The starting design is a 78-residue helical minibinder that lays its second and third helices, plus the loop before helix 2, against AlpA, a phage transcriptional regulator from Desulfovibrio.

Target: MTTHEIMAIPPAIPLEGFVRTKQVLQMFPIGRTTLWRKIRAGKFPKPRKLGPKTSVWDVAELRALKDSIMREDGNEQF

Starting binder: VSEEEEEKELKELAKRMARFYEIAKEKYDEEDANDFLETIIDEIEELYNGGASISEIVREAIDLIEIIFEVVLEEEED

Modelled complex:
């Protein structure tokens, strides 16, 4: 097994740090349009700017949202 | 009902999308700007495949442009 084959392992969502839209949709299997409408409705965290030109989400906020849904019976948050 | 009205709506949508993409590229890297634009295109495609009228497609696409603009293209107040 070469280093290249190891690096080809499907990306996981990190425990800490930042993720972009595609990883968000892996954690919350909803459509892109639904994501943005939920953000506007206040039902999903707004992305942050990482540096001057990159839009990201803090994984800790996403995990906290997921935990909140699971414990508080968030109803139909998604 | 009017073919000319639908053409005007489509032209206006195209202008709004082009302007939205230019602004997105100004404030974000090309990857993010493309992702924002792809979100609009996904909405149009889903509505078209679902049989929506031209007017409905245009209205929903413009609304989604405005959502993304408000969330990531407006400056946040301190």

The structures and binding effects here are a model's plausible guesses, not measurements.

The binder's acidic side chains meet target Arg20, Arg32, Arg37 and Arg40, while a mostly hydrophobic cluster surrounds target Trp36. Below, residues belong to the binder unless marked as the target's.

The first step pairs Glu38Arg, at a helix 2 salt bridge to target Arg32, with Glu70Ile, at a helix 3 position without a steady partner. Once these are made, the predicted interaction is severely undermined. No reliable pose emerges, possibly because arginine now faces arginine.

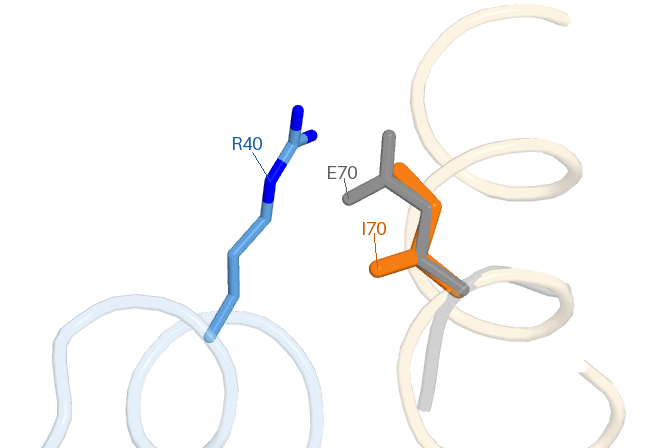
Glu70Ile overlaid on the earlier pose near target Arg40, with the old side chain gray, the new orange and the target blue. These views use one predicted model apiece and draw its polar contacts as dashes; the description keeps to bonds found in a majority of the models.

Next come Asp32Gly, Asp35Phe and Glu70Phe. On helix 2, Asp32 engages target Arg20 and the Ser55 backbone, while Asp35 meets target Thr21 and Arg32. If these go ahead, the starting design is expected to remain far the better binder. Placement again becomes uncertain, plausibly because two salt-bridging acids are gone.

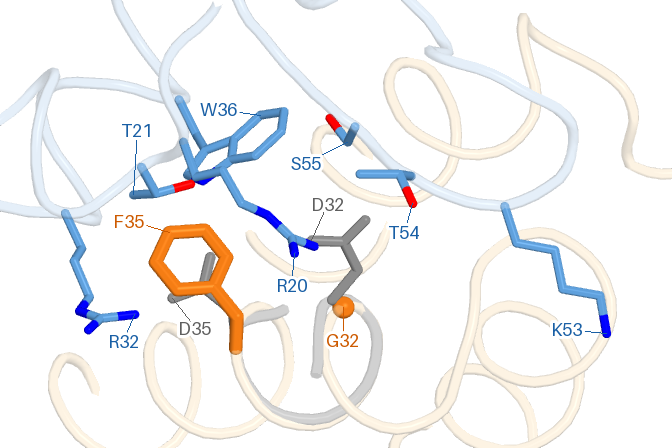
Asp35Phe and Asp32Gly overlaid on the earlier pose, with target Arg20, Thr21, Arg32 and Ser55.

Glu38Gln neutralizes a partner of target Arg32, and Glu76Gln changes a non-contacting residue on helix 3. The computed call is favorable, making this the current lead. Gln38 still rests against target Arg32 and Gln76 finds no partner, so that salt bridge looks dispensable.

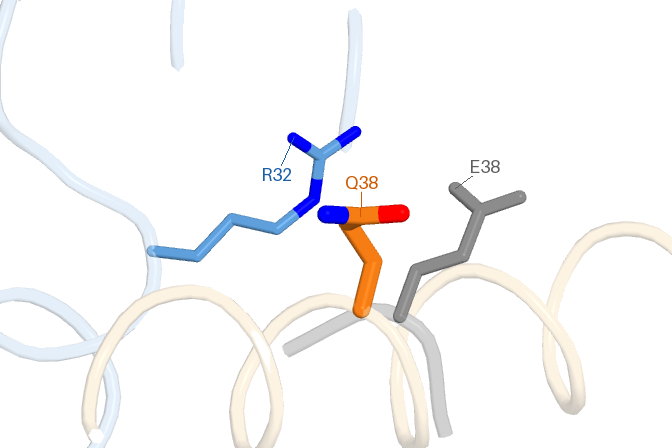
Glu38Gln beside target Arg32.

Lys27Tyr alters a helix 1 residue grazing target Lys49, Pro52 and Lys53, alongside Ala52Asn and Ile62Tyr off the interface. These seem to leave predicted affinity where it was, and none is kept. Tyr27 gains a backbone hydrogen bond to target Lys49, perhaps offset by Val72 leaving target Pro47.

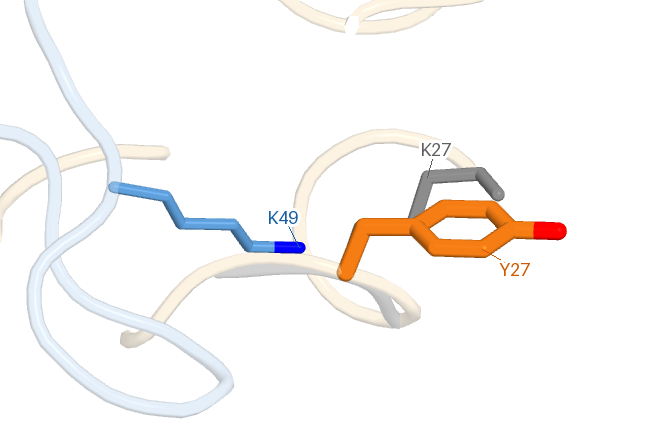
Lys27Tyr beside target Lys49.

Asp35Ser and Gln38Glu change two neighbors of target Arg32. With them on helix 3 come Leu64Val, facing target Thr33 and Arg37, and Ile67Gln, facing target Trp36 and Arg40. Should the binder carry all four, its modelled affinity falls. Ser35 offers only a hydrogen bond, Val64 hardly reaches and Gln67 leaves the tryptophan, losses that Glu38's restored salt bridge apparently cannot repay.

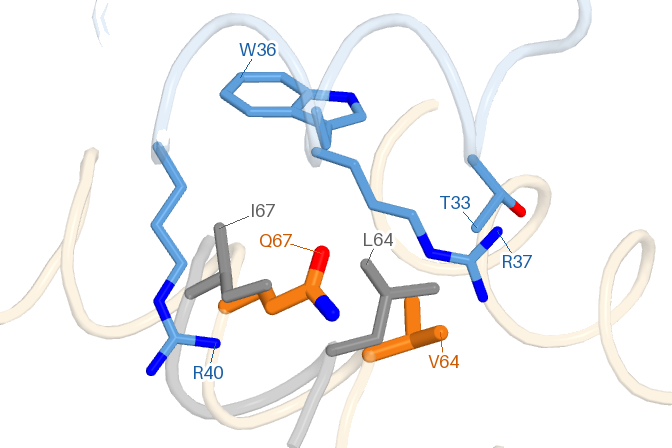
Ile67Gln and Leu64Val with target Thr33, Trp36, Arg37 and Arg40.

Phe36Met, Gln38His and Glu46Phe replace helix 2 residues touching target Trp36, Arg32 and, faintly, Thr33, respectively. Once they are made, the modelled interaction weakens. Met36 only brushes the tryptophan and the other two lose contact, suggesting that this helix fits less snugly.

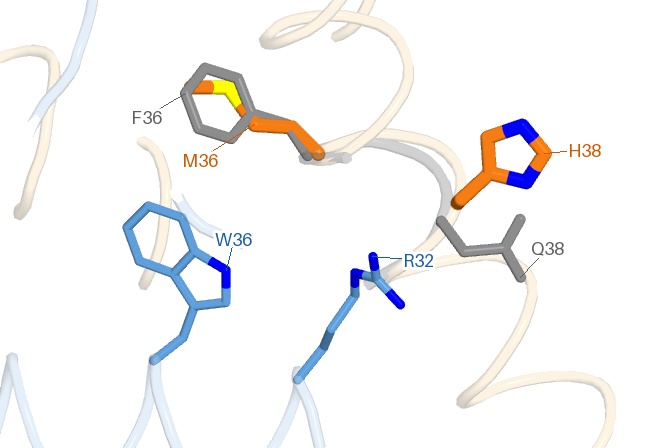
Phe36Met and Gln38His with target Arg32 and Trp36.

Another step combines Phe36Met with Asp29Pro, Glu31Gln and Glu60Lys. Asp29 and Glu31 pair with target Arg20, Asp29 also bonds to the target's Lys53 backbone, and Glu60 pairs with target Arg37. If these go ahead, the current lead remains the better predicted binder. All four positions disengage and the pose changes, probably in part from stripping acids off a surface facing arginines.

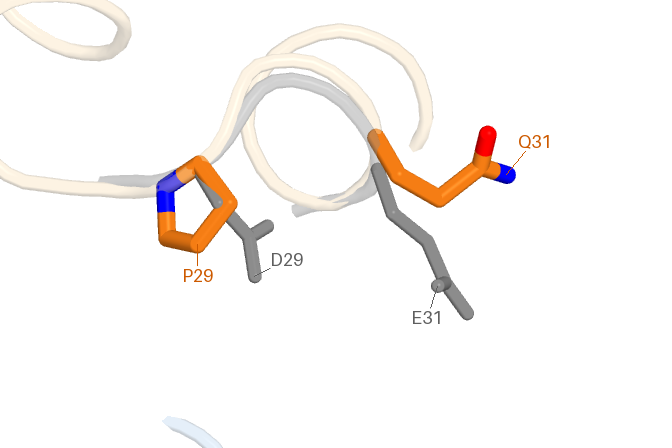
Asp29Pro and Glu31Gln, with the old binder overlaid on the new pose.

Tyr28Gln and Phe36Gln replace two rings: the loop tyrosine lying against target Lys49, Thr54 and Ser55, and the phenylalanine against target Trp36. The predicted effect is unfavorable. Both glutamines make only glancing contact, and Asp32 loses its bond to target Ser55. The rings likely supply surface that glutamine cannot.

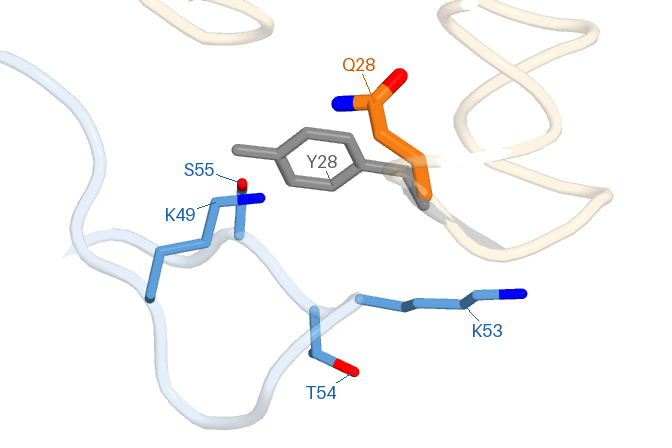
Tyr28Gln with target Lys49, Lys53, Thr54 and Ser55.

Now take Lys25Leu, Phe36Trp, Glu60Asp and Val71Ile. Lys25 grazes target Lys53, Phe36 meets target Trp36, Glu60 pairs with target Arg37, and Val71 sits among target Trp36, Ile39, Lys46 and Pro47. These would seem to leave predicted affinity higher, and all four enter the current lead. The two tryptophans touch, Ile71 trades target Lys46 for Arg40, and Asp60 loses the salt bridge. Larger hydrophobic groups may fill the site better, though some neighboring contacts disappear and no substitution is isolated.

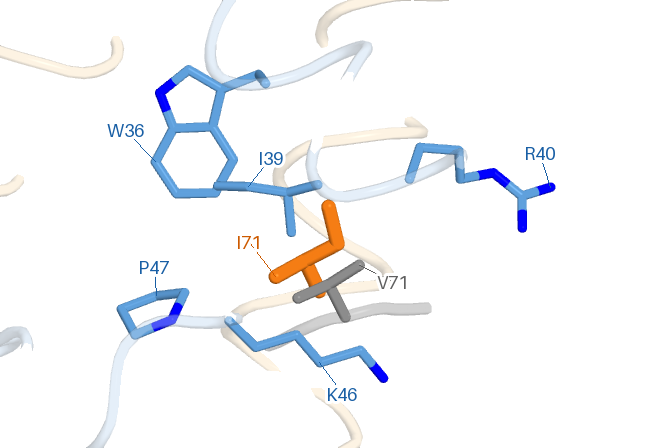
Val71Ile with target Trp36, Ile39, Arg40, Lys46 and Pro47.

Lys27Tyr returns at the interface edge with Asp63Glu, which lengthens a salt-bridge partner of target Arg37. Should the binder carry both, expected affinity holds steady, and neither is kept. The backbone bond to target Lys49 reappears while Glu63 loses the bridge, so the effects may cancel.

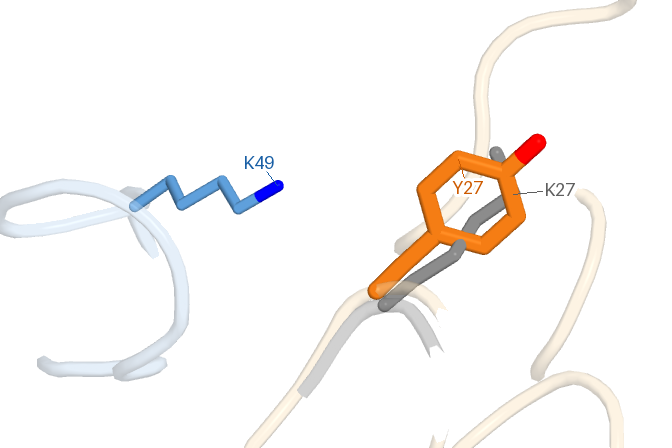
Lys27Tyr near target Lys49.

Tyr28Phe removes the hydroxyl from the ring beside target Ser55, Glu31Asp shortens a partner of target Arg20, and Asp35Tyr replaces an acid now bridging target Lys22 and Arg32. Once they are made, the computed interaction is much weaker. Tyr35 finds plenty to touch, including target Arg32, but Phe28 and Asp31 nearly disengage and Asp32 leaves target Ser55. New packing seems a poor trade for those polar contacts.

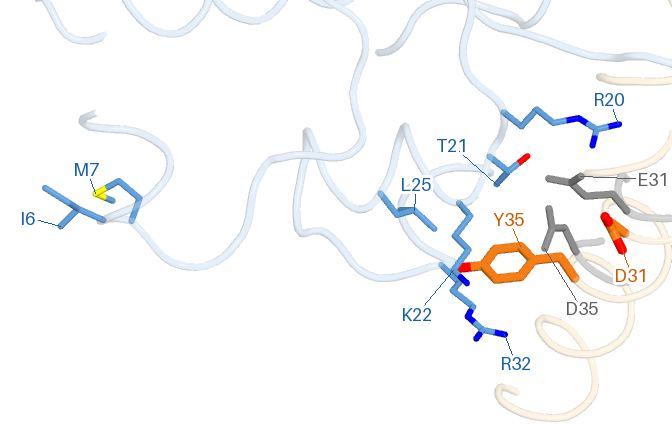
Asp35Tyr and Glu31Asp with target residues including Arg20, Thr21, Lys22 and Arg32.

Tyr28Thr shrinks that same loop ring, while Ile67Leu reshapes a residue against target Arg37 and Arg40. If they go ahead, the current lead is predicted to bind better. Leu67 adds contact with target Trp36, but Thr28 scarcely reaches the target and Asp32 again leaves target Ser55. The tyrosine may help seat its neighbor.

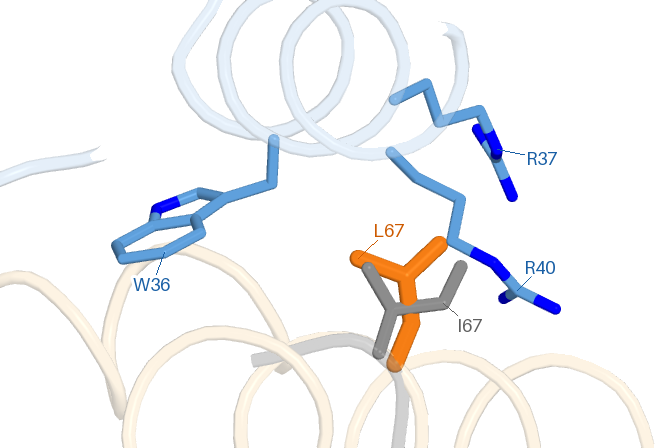
Ile67Leu with target Trp36, Arg37 and Arg40.

Lys27Gln, Glu70Leu and Ile71Trp change the edge lysine, an acid now paired with target Arg40, and the isoleucine among target Trp36, Ile39, Arg40 and Pro47. The modelled verdict is unfavorable. Trp71 bonds to the target's Pro47 backbone, but Thr39 and Val72 lose target Trp36, as though the big ring crowds them out.

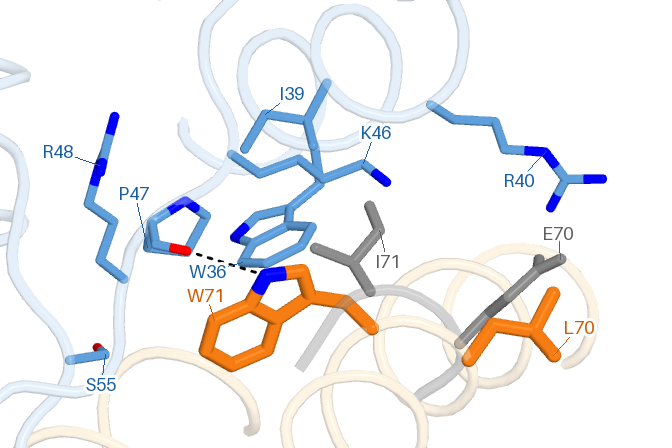
Ile71Trp and Glu70Leu with target residues including Trp36, Arg40 and Pro47.

Leu25Ser, Glu31Ser, Asp35Arg and Ile71Pro replace a faint contact with target Lys53, the acids facing target Arg20, Lys22 and Arg32, and that same isoleucine. They appear to leave predicted affinity far lower. The binder adopts another pose, where only Pro71 of the four makes contact, at target Thr21. Charge reversal and a proline within helix 3 are both plausible causes.

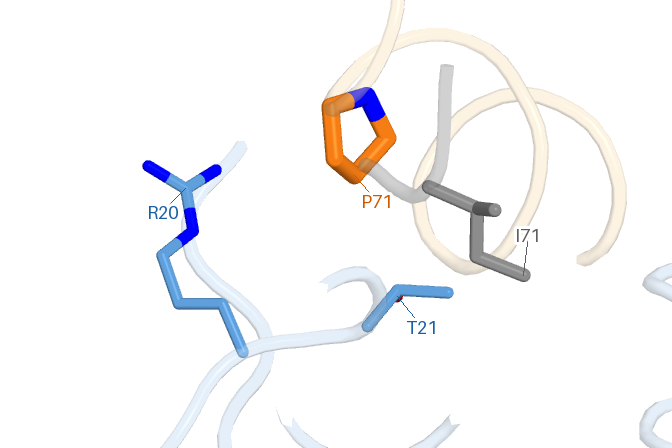
Ile71Pro with target Arg20 and Thr21, the old binder overlaid on the new pose.

Leu25Ile, at the faint contact with target Lys53, accompanies Ile67Lys, at the residue resting on target Arg37 and Arg40. Should the binder carry them, its expected affinity drops sharply. No dependable placement is found; a lysine beside two arginines is the likelier problem.

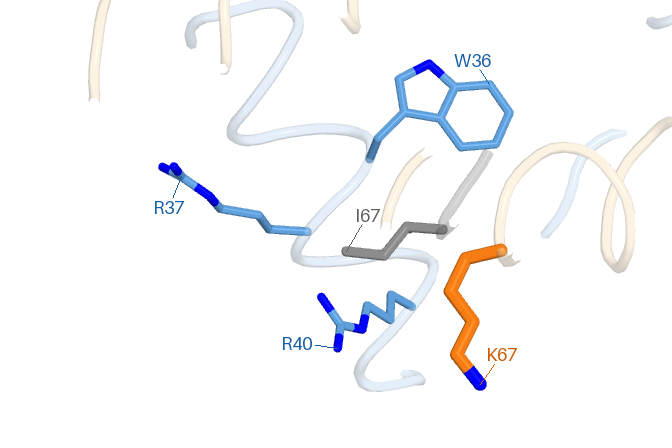
Ile67Lys with target Trp36, Arg37 and Arg40.

Glu26Ile changes a helix 1 residue skimming target Lys53, and Glu70Asp shortens the partner of target Arg40. Once both are made, the predicted interaction is preserved, and the current lead stays. Ile26 gains a backbone hydrogen bond to target Lys53, perhaps balancing the salt bridge that Asp70 loses.

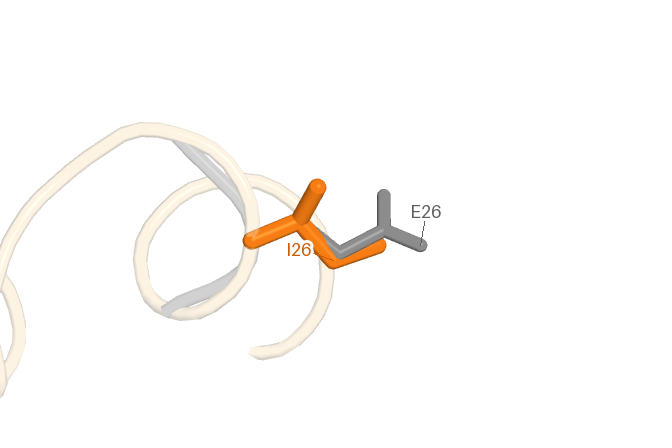
Glu26Ile in close-up.

Asp29Glu and Asp35Glu lengthen the acids serving target Arg20 and target Lys22 and Arg32, while Thr39Gln enlarges a residue tucked among target Arg32, Thr33 and Trp36. If these go ahead, the current lead is by far the better modelled binder. Both glutamates lose their salt bridges, and Gln39 leaves target Thr33 while hydrogen-bonding to the tryptophan. Charge is unchanged, so geometry probably matters.

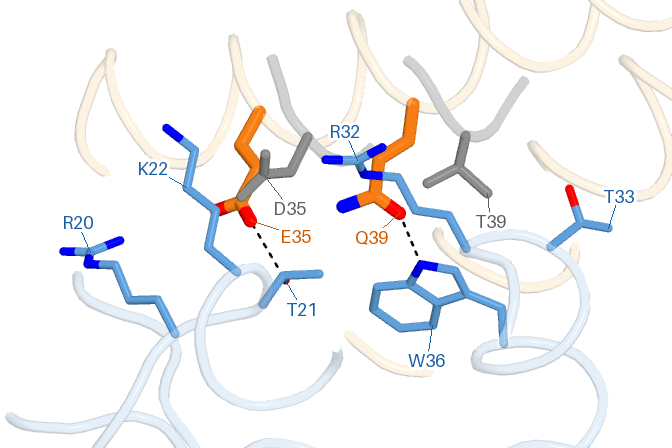
Thr39Gln and Asp35Glu with target Arg20, Thr21, Lys22, Arg32, Thr33 and Trp36.

Lys27Tyr is then combined with Glu43Ala, which removes a helix 2 salt bridge to target Arg37, and Glu74Lys, at a non-contacting helix 3 position. The computed call is favorable, and all three are kept. Tyr27 again bonds to target Lys49, Asp60 picks up target Arg37, and Asp63 switches to target Arg40. Since the earlier Tyr27 combinations are neutral, this rearrangement may contribute, but the contacts do not settle the cause.

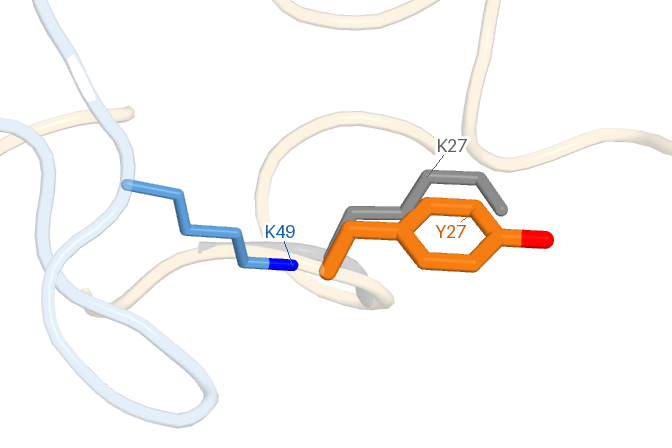
Lys27Tyr next to target Lys49.

That design is the best overall, predicted to bind far better than the start. It carries Lys25Leu, Lys27Tyr, Phe36Trp, Glu38Gln, Glu43Ala, Glu60Asp, Val71Ile, Glu74Lys and Glu76Gln.

Final binder: VSEEEEEKELKELAKRMARFYEIALEYYDEEDANDWLQTIIDAIEELYNGGASISEIVRDAIDLIEIIFEIVLKEQED

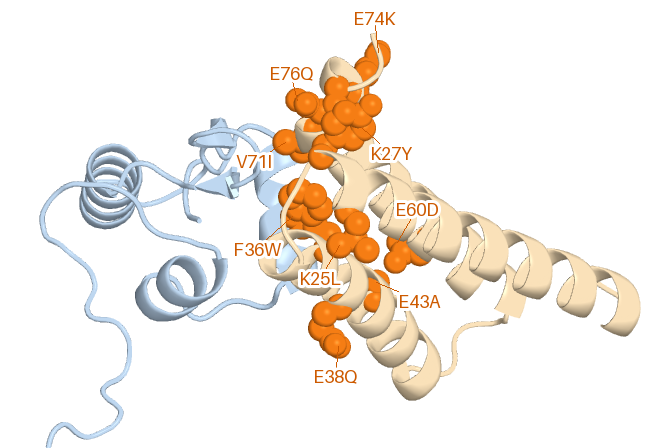
The final complex, with the target pale blue, the binder pale orange and the changed side chains as orange spheres.

Against this target, the predictions favor precisely placed acids: Asp29, Glu31 and Asp32 around target Arg20, and Asp35 at target Arg32, with Tyr28 lying against target Lys49, Thr54 and Ser55. Around target Trp36 they favor an aromatic at binder position 36, a compact Thr39, and medium-sized aliphatic residues at 67 and 71. Asp60 and Asp63 serve target Arg37 and Arg40, whereas the salt bridges from binder positions 38 and 43 appear expendable.

The predictions disfavor designs with positive charge at 35, 38 or 67, no ring at 28 or 36, resized acids at 29, 31 or 35, or tryptophan or proline at 71. Because the substitutions come in groups, each of these preferences is an inference.